# Mutating a minibinder against a Lentisphaera transcriptional regulator

The target is a two-component transcriptional regulator of the winged helix family from Lentisphaera, possibly just one domain of it.

Target sequence: MRKILLVDDEPTVLKLTTMILERQNFEITSFDSPLKALEATDPNDYDLIISDLVMPKLNGLKFLKEIRNQAPDSKAIIISASADIARLQETDETDTQYLSKPFKFDELVDLINSVLE

Starting binder: MKLKLAKKIKKLLRKAMKITIKIYEKAEKKKDPLSEEILKIIENLWYIFLVILSKAKKIEEEEEENQ

Structure prediction before any mutation:
Amino acid sequence: MRKILLVDDEPTVLKLTTMILERQNFEITSFDSPLKALEATDPNDYDLIISDLVMPKLNGLKFLKEIRNQAPDSKAIIISASADIARLQETDETDTQYLSKPFKFDELVDLINSVLE
Amino acid sequence: MKLKLAKKIKKLLRKAMKITIKIYEKAEKKKDPLSEEILKIIENLWYIFLVILSKAKKIEEEEEENQ
């Protein structure tokens, strides 16, 4: 079972997303704060990191940078608004996948499976 | 005025999502064909919640920057 670290500062979205992904046979560890995630977890334990871009105190890109300081080969999906994605893809030299809002759940699952193989 | 509306929308949306989570949990436990249809419908509803929440958050951020 593939292990996913999921971070989103909106608790109700986080809970529902976790429940739906678990039905897709993923093992989800979720946090409503990137700082809590950094304190509580070893990023080397996960096959994939999924994070929202816009979060209080530490945005998803800075969060991912901290993750990759500990686990340089971490695979990641950043979820953001469409307006941000073109700029981010143009300037991002890392192997990070981006998913624009709005998206359907099937699009998320397809991207997850693509990143994992 | 826009900021107050955005905050109210977020609060109401979170209540709706909590109810949806409870429905999901109950349907998941029953494990019958109707419950499976409900779970698939909730996956589509999840998308709608994401869109509405994102728009409300963006309005709130823009109004706070203008203050």
């Amino acid at each position: 079972m593939r292990k996913i670290l999921l971070v989103d500062d909106e608790p109700t979205v986080l809970k529902l997303t976790t429940m739906i992904l678990e039905r897709q046979n993923f093992e989800i560890t979720s946090f409503d704060s990137p700082l809590k995630a950094l304190e509580a977890t070893d990023p080397n334990d996960y096959d994939l990191i999924i994070s929202d871009l816009v979060m209080p105190k530490l945005n998803g890109l800075k969060f991912l940078k901290e993750i990759r300081n500990q686990a340089p080969d971490s695979k990641a999906i950043i979820i953001s608004a469409s307006a941000d994605i073109a700029r981010l893809q143009e300037t991002d030299e890392t192997d990070t996948q981006y998913l624009s809002k709005p998206f359907k759940f099937d699009e998320l699952v397809d991207l997850i499976n693509s990143v994992l193989e | 005025m826009k900021l107050k509306l955005a905050k109210k929308i977020k609060k109401l949306l979170r209540k709706a999502m909590k109810i949806t989570i409870k429905i999901y949990e109950k349907a998941e436990k029953k494990k019958d064909p109707l419950s499976e249809e409900i779970l698939k419908i909730i996956e589509n509803l999840w998308y709608i919640f994401l869109v509405i929440l994102s728009k409300a958050k963006k309005i709130e951020e823009e109004e706070e920057e203008n203050q």

All structures and binding effects described here were computed rather than measured.

1. Lys18→Glu/Tyr47→Arg. Lys18, in the binder's first helix, lay against target Thr12, while Tyr47, in the second, covered target Pro102, Phe103 and Lys104. The pair was predicted to destabilize the complex. Glu18 only grazed Thr12, and Arg47 lost Phe103. Putting a positive charge beside Lys104 may have hurt, though either mutation could have been responsible.

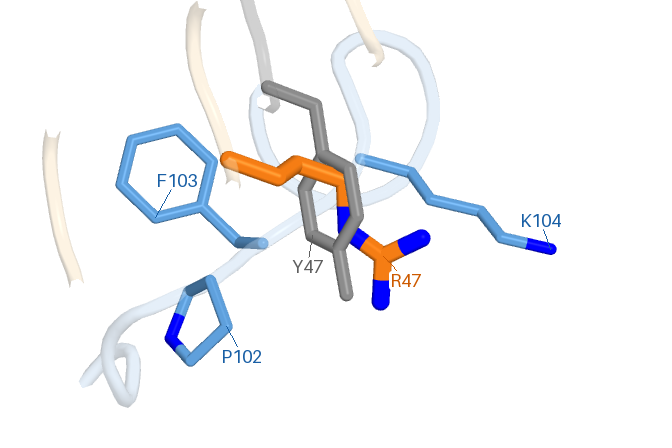
Tyr47→Arg beside Pro102, Phe103 and Lys104, with the old side chain in gray, the new one in orange and target residues in blue. Throughout, dashed lines are the polar contacts of just the one model drawn; the text follows the consensus of the predictions, so the two can differ.

2. Arg14→Val/Glu43→Tyr. Arg14, in the first helix, formed a salt bridge with target Glu10. Glu43, in the second, touched target Ile20 and Phe105 and sat near the like-charged Asp106. The result was a predicted loss. The variant could not be placed reliably on the target, leaving no contacts to interpret, but valine cannot supply arginine's salt bridge.

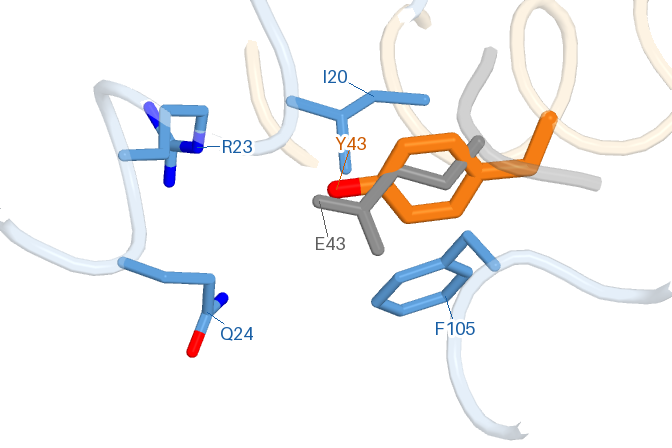
Glu43→Tyr with target Ile20, Arg23, Gln24 and Phe105.

3. Ile21→Leu/Tyr47→Phe. Binder Ile21 rested on Lys15, Leu16 and Met19 of a target helix, and Tyr47 on the Pro102–Lys104 loop. These conservative mutations were predicted to destabilize the complex. Phe47 kept the loop contacts, but Leu21 lost Met19, and binder Tyr24 came away from target Ile20 and Arg23. Leucine's different branching may have loosened the fit of the first helix.

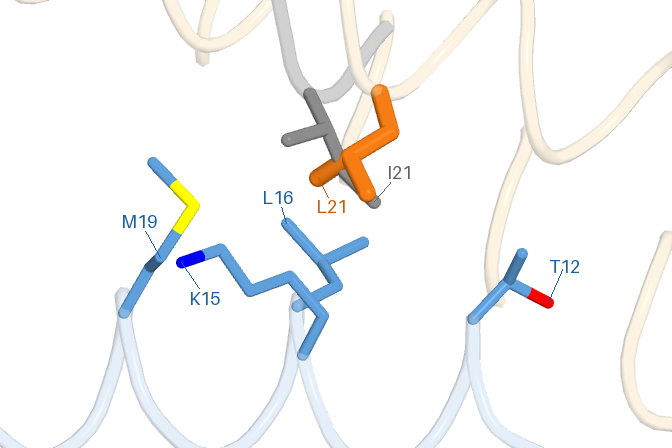
Ile21→Leu with target Thr12, Lys15, Leu16 and Met19.

4. Glu43→Asp/Trp46→Phe. Binder Glu43 touched target Ile20 and Phe105. One turn along, Trp46 lay among target Leu16, Thr17, Ile20, Phe103 and Phe105, hydrogen-bonding to Thr17. Shrinking both brought a predicted gain, and this variant became the incumbent. Asp43 made a salt bridge with Lys104 and a hydrogen bond to the Phe105 backbone, and binder Asn44 also bonded to Lys104. Phe46 gave up the Thr17 bond and nestled against Val13, Leu16, Phe103 and Phe105. The shorter acid probably suited the polar edge of this site and the smaller ring its hydrophobic center, although their contributions could not be separated.

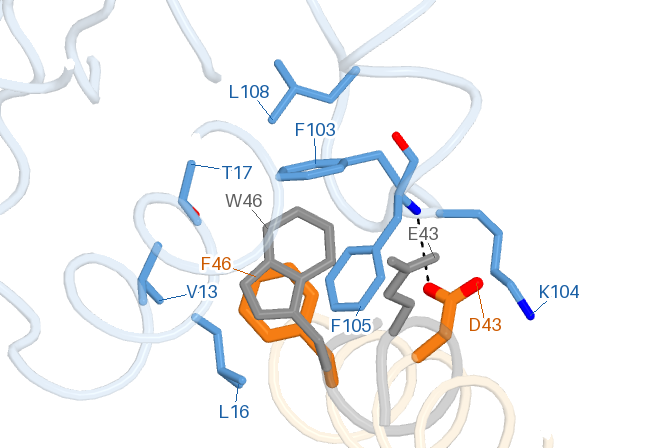
Trp46→Phe and Glu43→Asp with target Val13, Leu16, Thr17, Phe103, Lys104 and Phe105.

5. Asp43→Asn/Tyr47→Glu. In the incumbent, Asp43 held target Lys104 and the Phe105 backbone, and Tyr47 spanned Pro102 to Lys104. A large predicted loss followed. Asn43 touched Phe105 without the salt bridge or backbone bond, Glu47 reached only Lys104, and binder Asn44 lost its hydrogen bond. An acid at 47 apparently could not make up for the weakened polar network and reduced loop coverage.

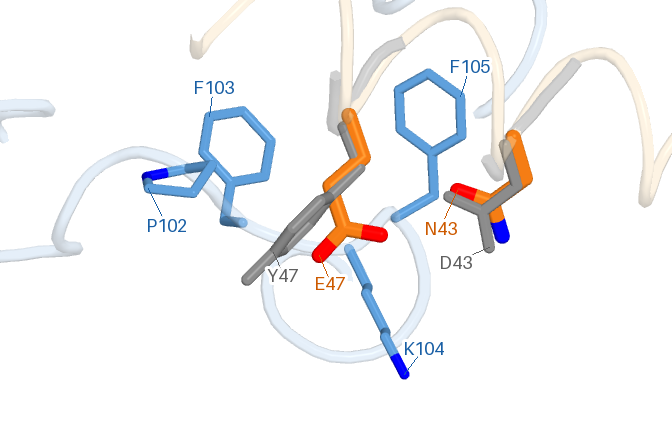
Tyr47→Glu and Asp43→Asn with target Pro102, Phe103, Lys104 and Phe105.

6. Tyr47→Gln. This mutation alone replaced the binder's ring over target Pro102, Phe103 and Lys104. Predicted stability was essentially unchanged, and the incumbent kept tyrosine. Gln47 covered the same stretch, although the bonds from binder Asp43 and Asn44 to Lys104 disappeared. Position 47 therefore seemed not to require an aromatic ring, and those bonds to Lys104 looked dispensable, at least here.

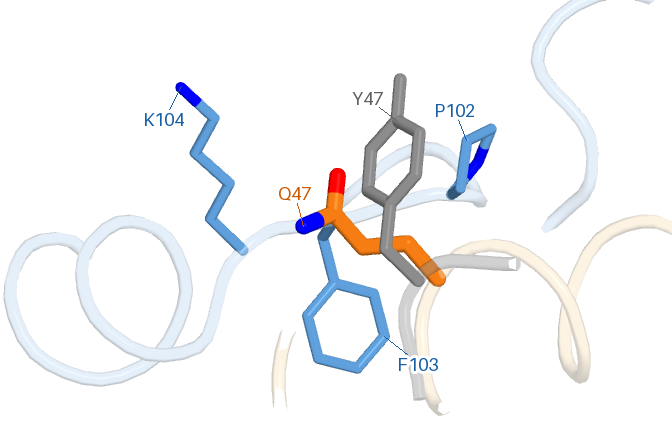
Tyr47→Gln with target Pro102, Phe103 and Lys104.

7. Ile42→Tyr/Leu50→Trp. On the second helix, Ile42 met target Leu16 and Phe105, and Leu50 met Pro102 and Phe103. The two aromatics were predicted to destabilize the complex severely. No dependable binding arrangement emerged. These positions flank binder Phe46, and one or both rings may have been too bulky to let the helix lie against the target.

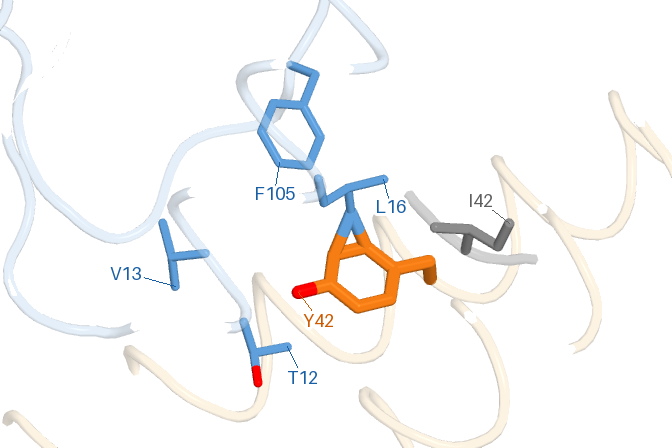
Ile42→Tyr with target Thr12, Val13, Leu16 and Phe105.

8. Met17→Ile. Met17, in the binder's first helix, touched only target Thr12. Isoleucine was predicted to stabilize the complex and was carried forward. It kept Thr12 and added Leu16, which binder Ile42 and Phe46 also contacted. As the only mutation, it could take the credit, probably because a compact, branched side chain filled this hydrophobic corner better than flexible methionine.

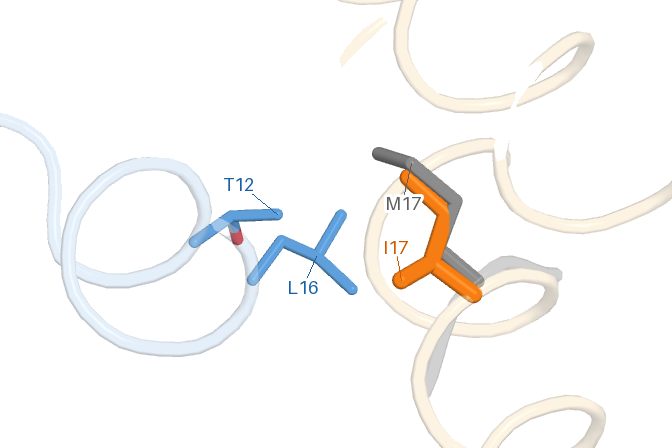
Met17→Ile with target Thr12 and Leu16.

9. Asp43→Val/Leu50→Ile. Binder Asp43 lay against target Lys104 and bonded to the Phe105 backbone, while Leu50 rested on Pro102 and Phe103. This variant suffered a large predicted loss. Ile50 retained leucine's partners, but Val43 touched Ile20 and Phe105 and left Lys104, as did binder Asn44. Valine's side chain cannot accept a hydrogen bond, a plausible cause, though isoleucine may have contributed.

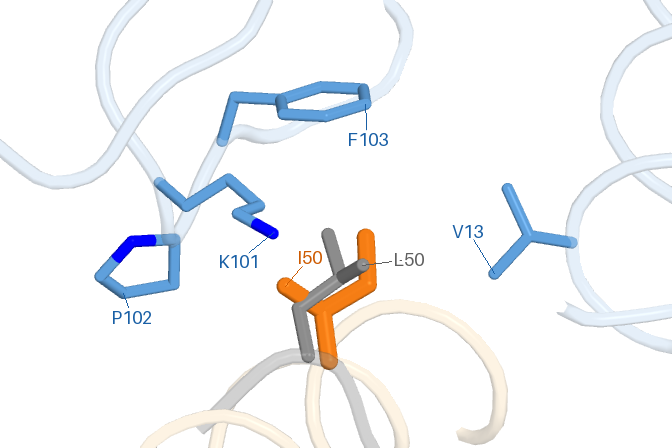
Leu50→Ile with target Val13, Lys101, Pro102 and Phe103.

10. Ile42→Leu/Leu50→Ile. Binder Ile42 contacted target Leu16, Met19 and Phe105, and Leu50 contacted Pro102 and Phe103. Exchanging the isomers was predicted to destabilize the complex strongly. The binder shifted: Leu42 had no consistent partner, Ile50 moved to Leu16 and Phe105, and Asp43 lost its hold on Lys104 and Phe105. Size and hydrophobicity were unchanged, so branching probably mattered at one or both positions.

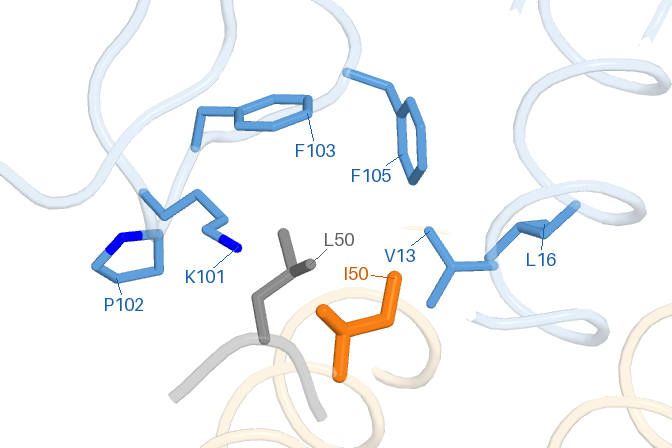
Leu50→Ile with target Val13, Leu16, Lys101, Pro102, Phe103 and Phe105.

11. Tyr24→Glu/Asn44→Trp. Tyr24, in the first helix, leaned on target Met19 and hydrogen-bonded to Arg23. Asn44, in the second, bonded to target Lys104. The predicted loss was large, and the variant's position on the target was uncertain. Glutamate could in principle pair with Arg23, but it offers Met19 little nonpolar surface, and tryptophan may have crowded the Lys104 site.

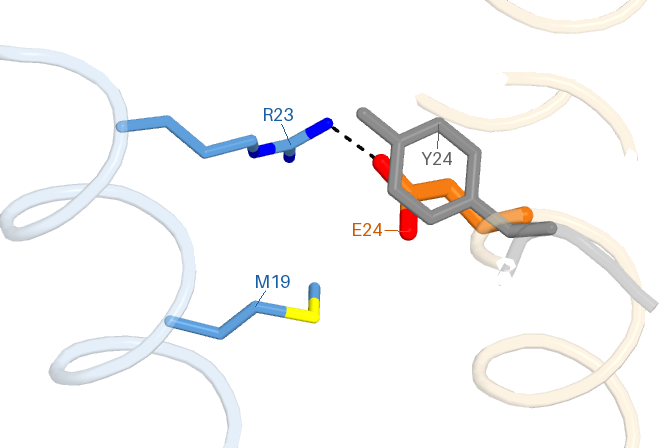
Tyr24→Glu with target Met19 and Arg23.

12. Glu36→His/Leu53→Phe. Near the start of the second helix, Glu36 formed a salt bridge with target Arg23, and farther along, Leu53 touched target Glu10. Together the mutations gave a predicted loss. His36 made no lasting contact, while Phe53 still lay against Glu10. The missing salt bridge was a likely cost, and a larger nonpolar group beside an acid presumably offered little in return.

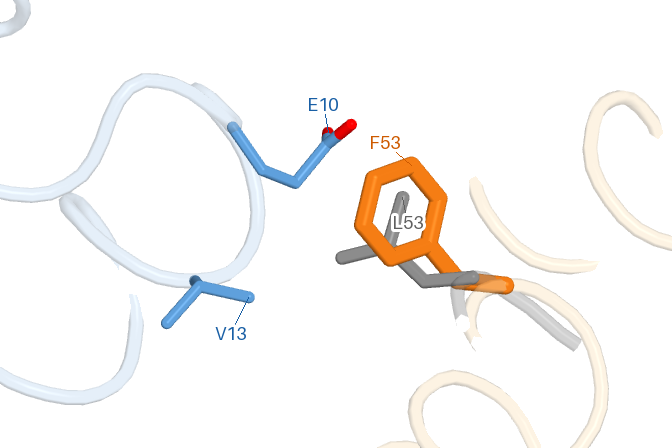
Leu53→Phe with target Glu10 and Val13.

13. Asp43→Ser/Phe46→Tyr. Binder Asp43 engaged target Lys104 and the Phe105 backbone, and Phe46 sat among Val13, Leu16, Phe103 and Phe105. The complex was predicted to be much less stable. Ser43 merely brushed Ile20, and Tyr46 hydrogen-bonded to Thr17 but lost Val13. As with Trp46 earlier, a Thr17 bond came without the backbone bond from position 43, which suggested an unfavorable trade.

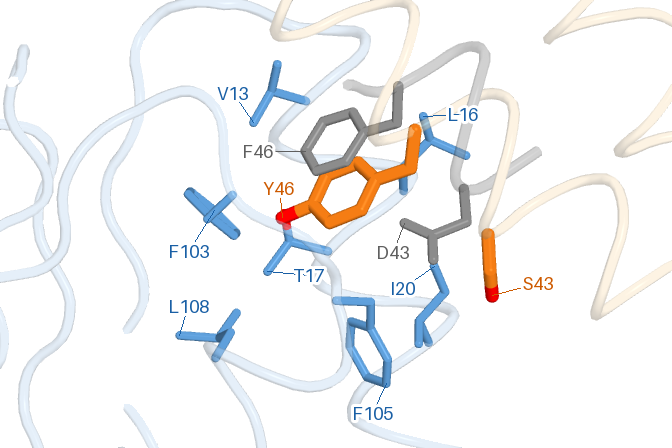
Phe46→Tyr and Asp43→Ser with target Val13, Leu16, Thr17, Ile20, Phe103 and Phe105.

14. Phe49→Tyr. Phe49, on the second helix, lay against target Glu10 and Thr12. Adding a hydroxyl made no appreciable difference to the prediction, so phenylalanine stayed. Tyr49 kept those partners, touched Val13 and hydrogen-bonded to Glu10. The new bond may only have repaid the cost of taking both polar groups away from water.

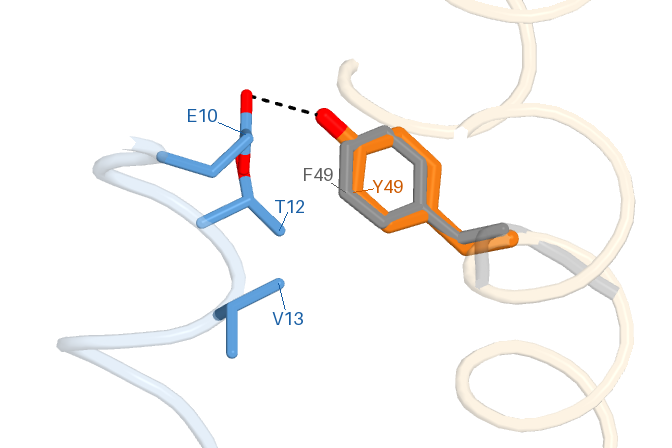
Phe49→Tyr with target Glu10, Thr12 and Val13.

15. Tyr47→Trp/Phe49→Leu. Binder Tyr47 covered target Pro102 to Lys104, while Phe49 faced Glu10 and Thr12 on the other side of the helix. A large predicted loss resulted, with no trustworthy model of the interface. Each position had tolerated a substitution before, but tryptophan may have been too big for the loop, or leucine too small to replace the ring.

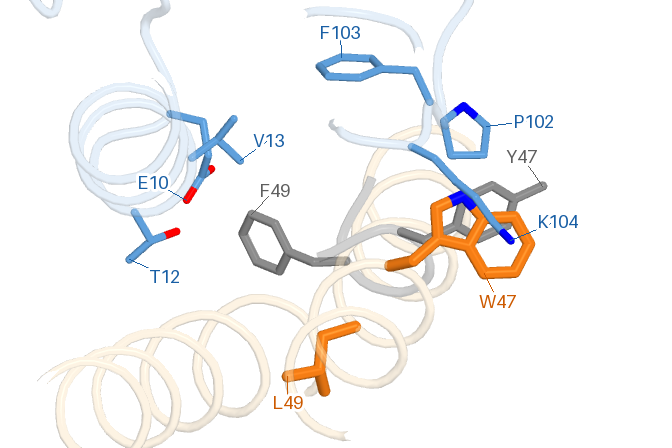
Tyr47→Trp and Phe49→Leu with target Glu10, Thr12, Val13, Pro102, Phe103 and Lys104.

16. Leu39→Ile/Phe46→Leu. Binder Leu39 only skimmed target Met19, Ile20, Arg23 and Phe105, whereas Phe46 sat firmly against Val13, Leu16, Phe103 and Phe105. The pair was predicted to destabilize the complex greatly, and the binder found no convincing placement. Leucine may have underfilled the central hydrophobic site, although an effect of Ile39 could not be excluded.

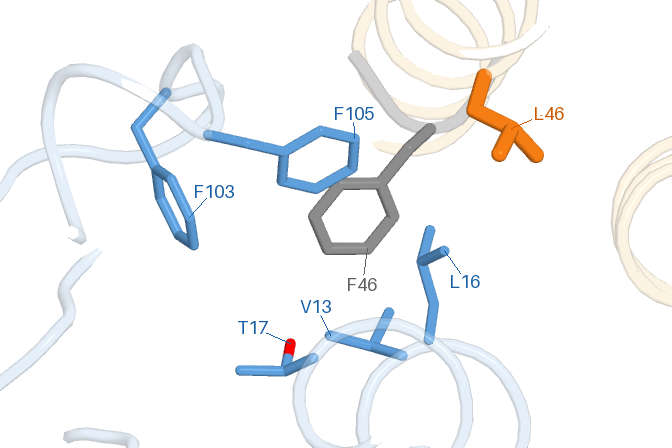
Phe46→Leu with target Val13, Leu16, Thr17, Phe103 and Phe105.

17. Ile21→Val/Leu53→Gln. In the first helix, Ile21 contacted target Lys15, Leu16 and Met19, and in the second, Leu53 touched target Glu10. This variant delivered a predicted gain and became the incumbent. Val21 touched its partners only lightly, while Gln53 hydrogen-bonded to Lys101. Binder Leu50 also reached Lys101, and Lys57 settled against target Val54. An amide probably suited these charged surroundings better than leucine, though the smaller valine may also have helped the binder seat itself.

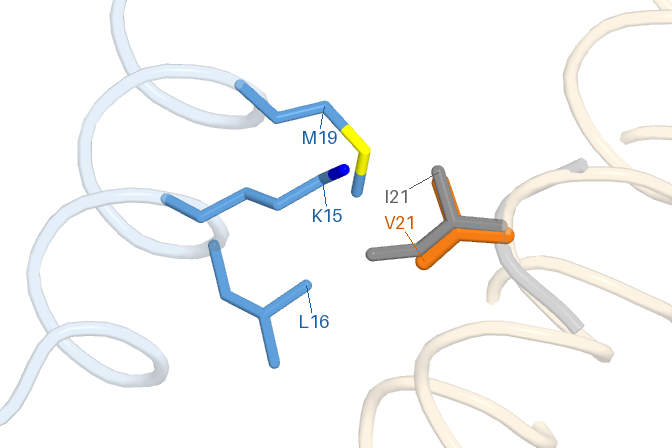
Ile21→Val with target Lys15, Leu16 and Met19.

18. Thr20→Ser. Thr20, in the binder's first helix, had no persistent contact with the target. The mutation was predicted to be about neutral and was not kept. Ser20 likewise stayed clear of the target, though neighboring Val21 pressed more firmly on target Met19. A methyl group away from the interface apparently mattered little.

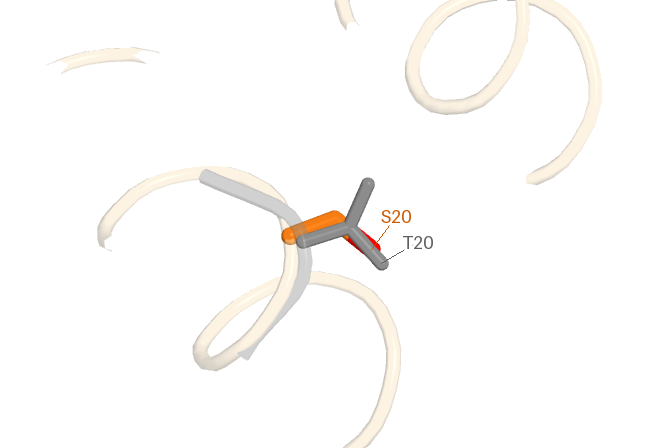
Thr20→Ser, with no target residue near enough to be drawn.

19. Lys57→Arg/Glu65→Ala. Binder Lys57 formed salt bridges with target Asp9 and Asp52, touched Val54 and bonded to its backbone, all close to the like-charged Lys101. Glu65, near the binder's C-terminus, had no regular partner. Predicted stability held about level, and the incumbent remained. Arg57 stayed against Val54 and near Lys101 but lost the salt bridges and hydrogen bond, and Ala65 stayed off the target. The contacts did not explain why those losses cost so little.

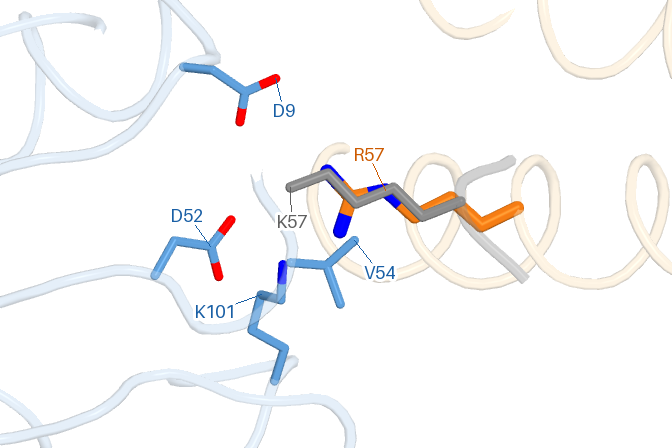
Lys57→Arg with target Asp9, Asp52, Val54 and Lys101.

The best design overall was variant 17, carrying Met17→Ile/Ile21→Val/Glu43→Asp/Trp46→Phe/Leu53→Gln. It showed a large predicted gain over the start, with a confidently modelled interface.

Final binder: MKLKLAKKIKKLLRKAIKITVKIYEKAEKKKDPLSEEILKIIDNLFYIFLVIQSKAKKIEEEEEENQ

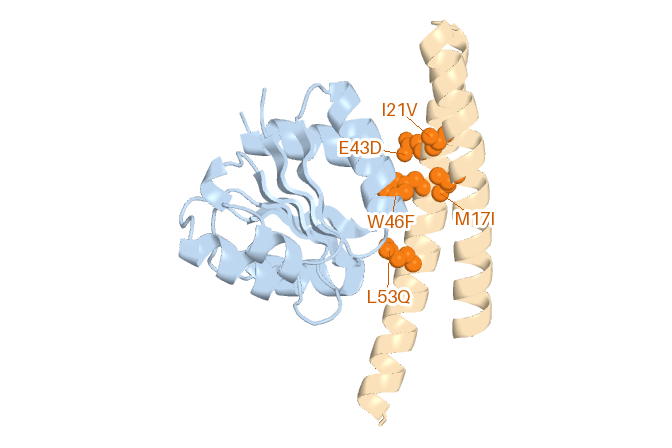
The whole final complex, with the target in pale blue, the binder in pale orange and side chains that differ from the start as orange spheres.

For this target, the predictions favored a closely fitted hydrophobic center. Binder Phe46 lay against target Val13, Leu16, Phe103 and Phe105, flanked by Ile42 and Leu50, while Ile17 covered target Thr12 and Leu16. Of these choices, only Ile17 was tested alone.

Around that center, they favored polar partners. Binder Asp43 met target Lys104 and the Phe105 backbone, with Asn44 alongside, and Gln53 bonded to target Lys101. Binder Tyr24, Glu28 and Glu36 engaged target Arg23, while Lys10, Arg14 and Lys57 faced the target's acidic Asp9, Glu10 and Asp52. There was room to vary: glutamine served about as well as tyrosine at binder position 47, tyrosine as phenylalanine at 49, and arginine as lysine at 57.

The predictions argued against replacing Asp43 or Phe46, adding bulk or changing the branching at 42 and 50, and putting a charge or tryptophan at 47. Those warnings all came from paired mutations, so they apply most firmly to the combinations tried.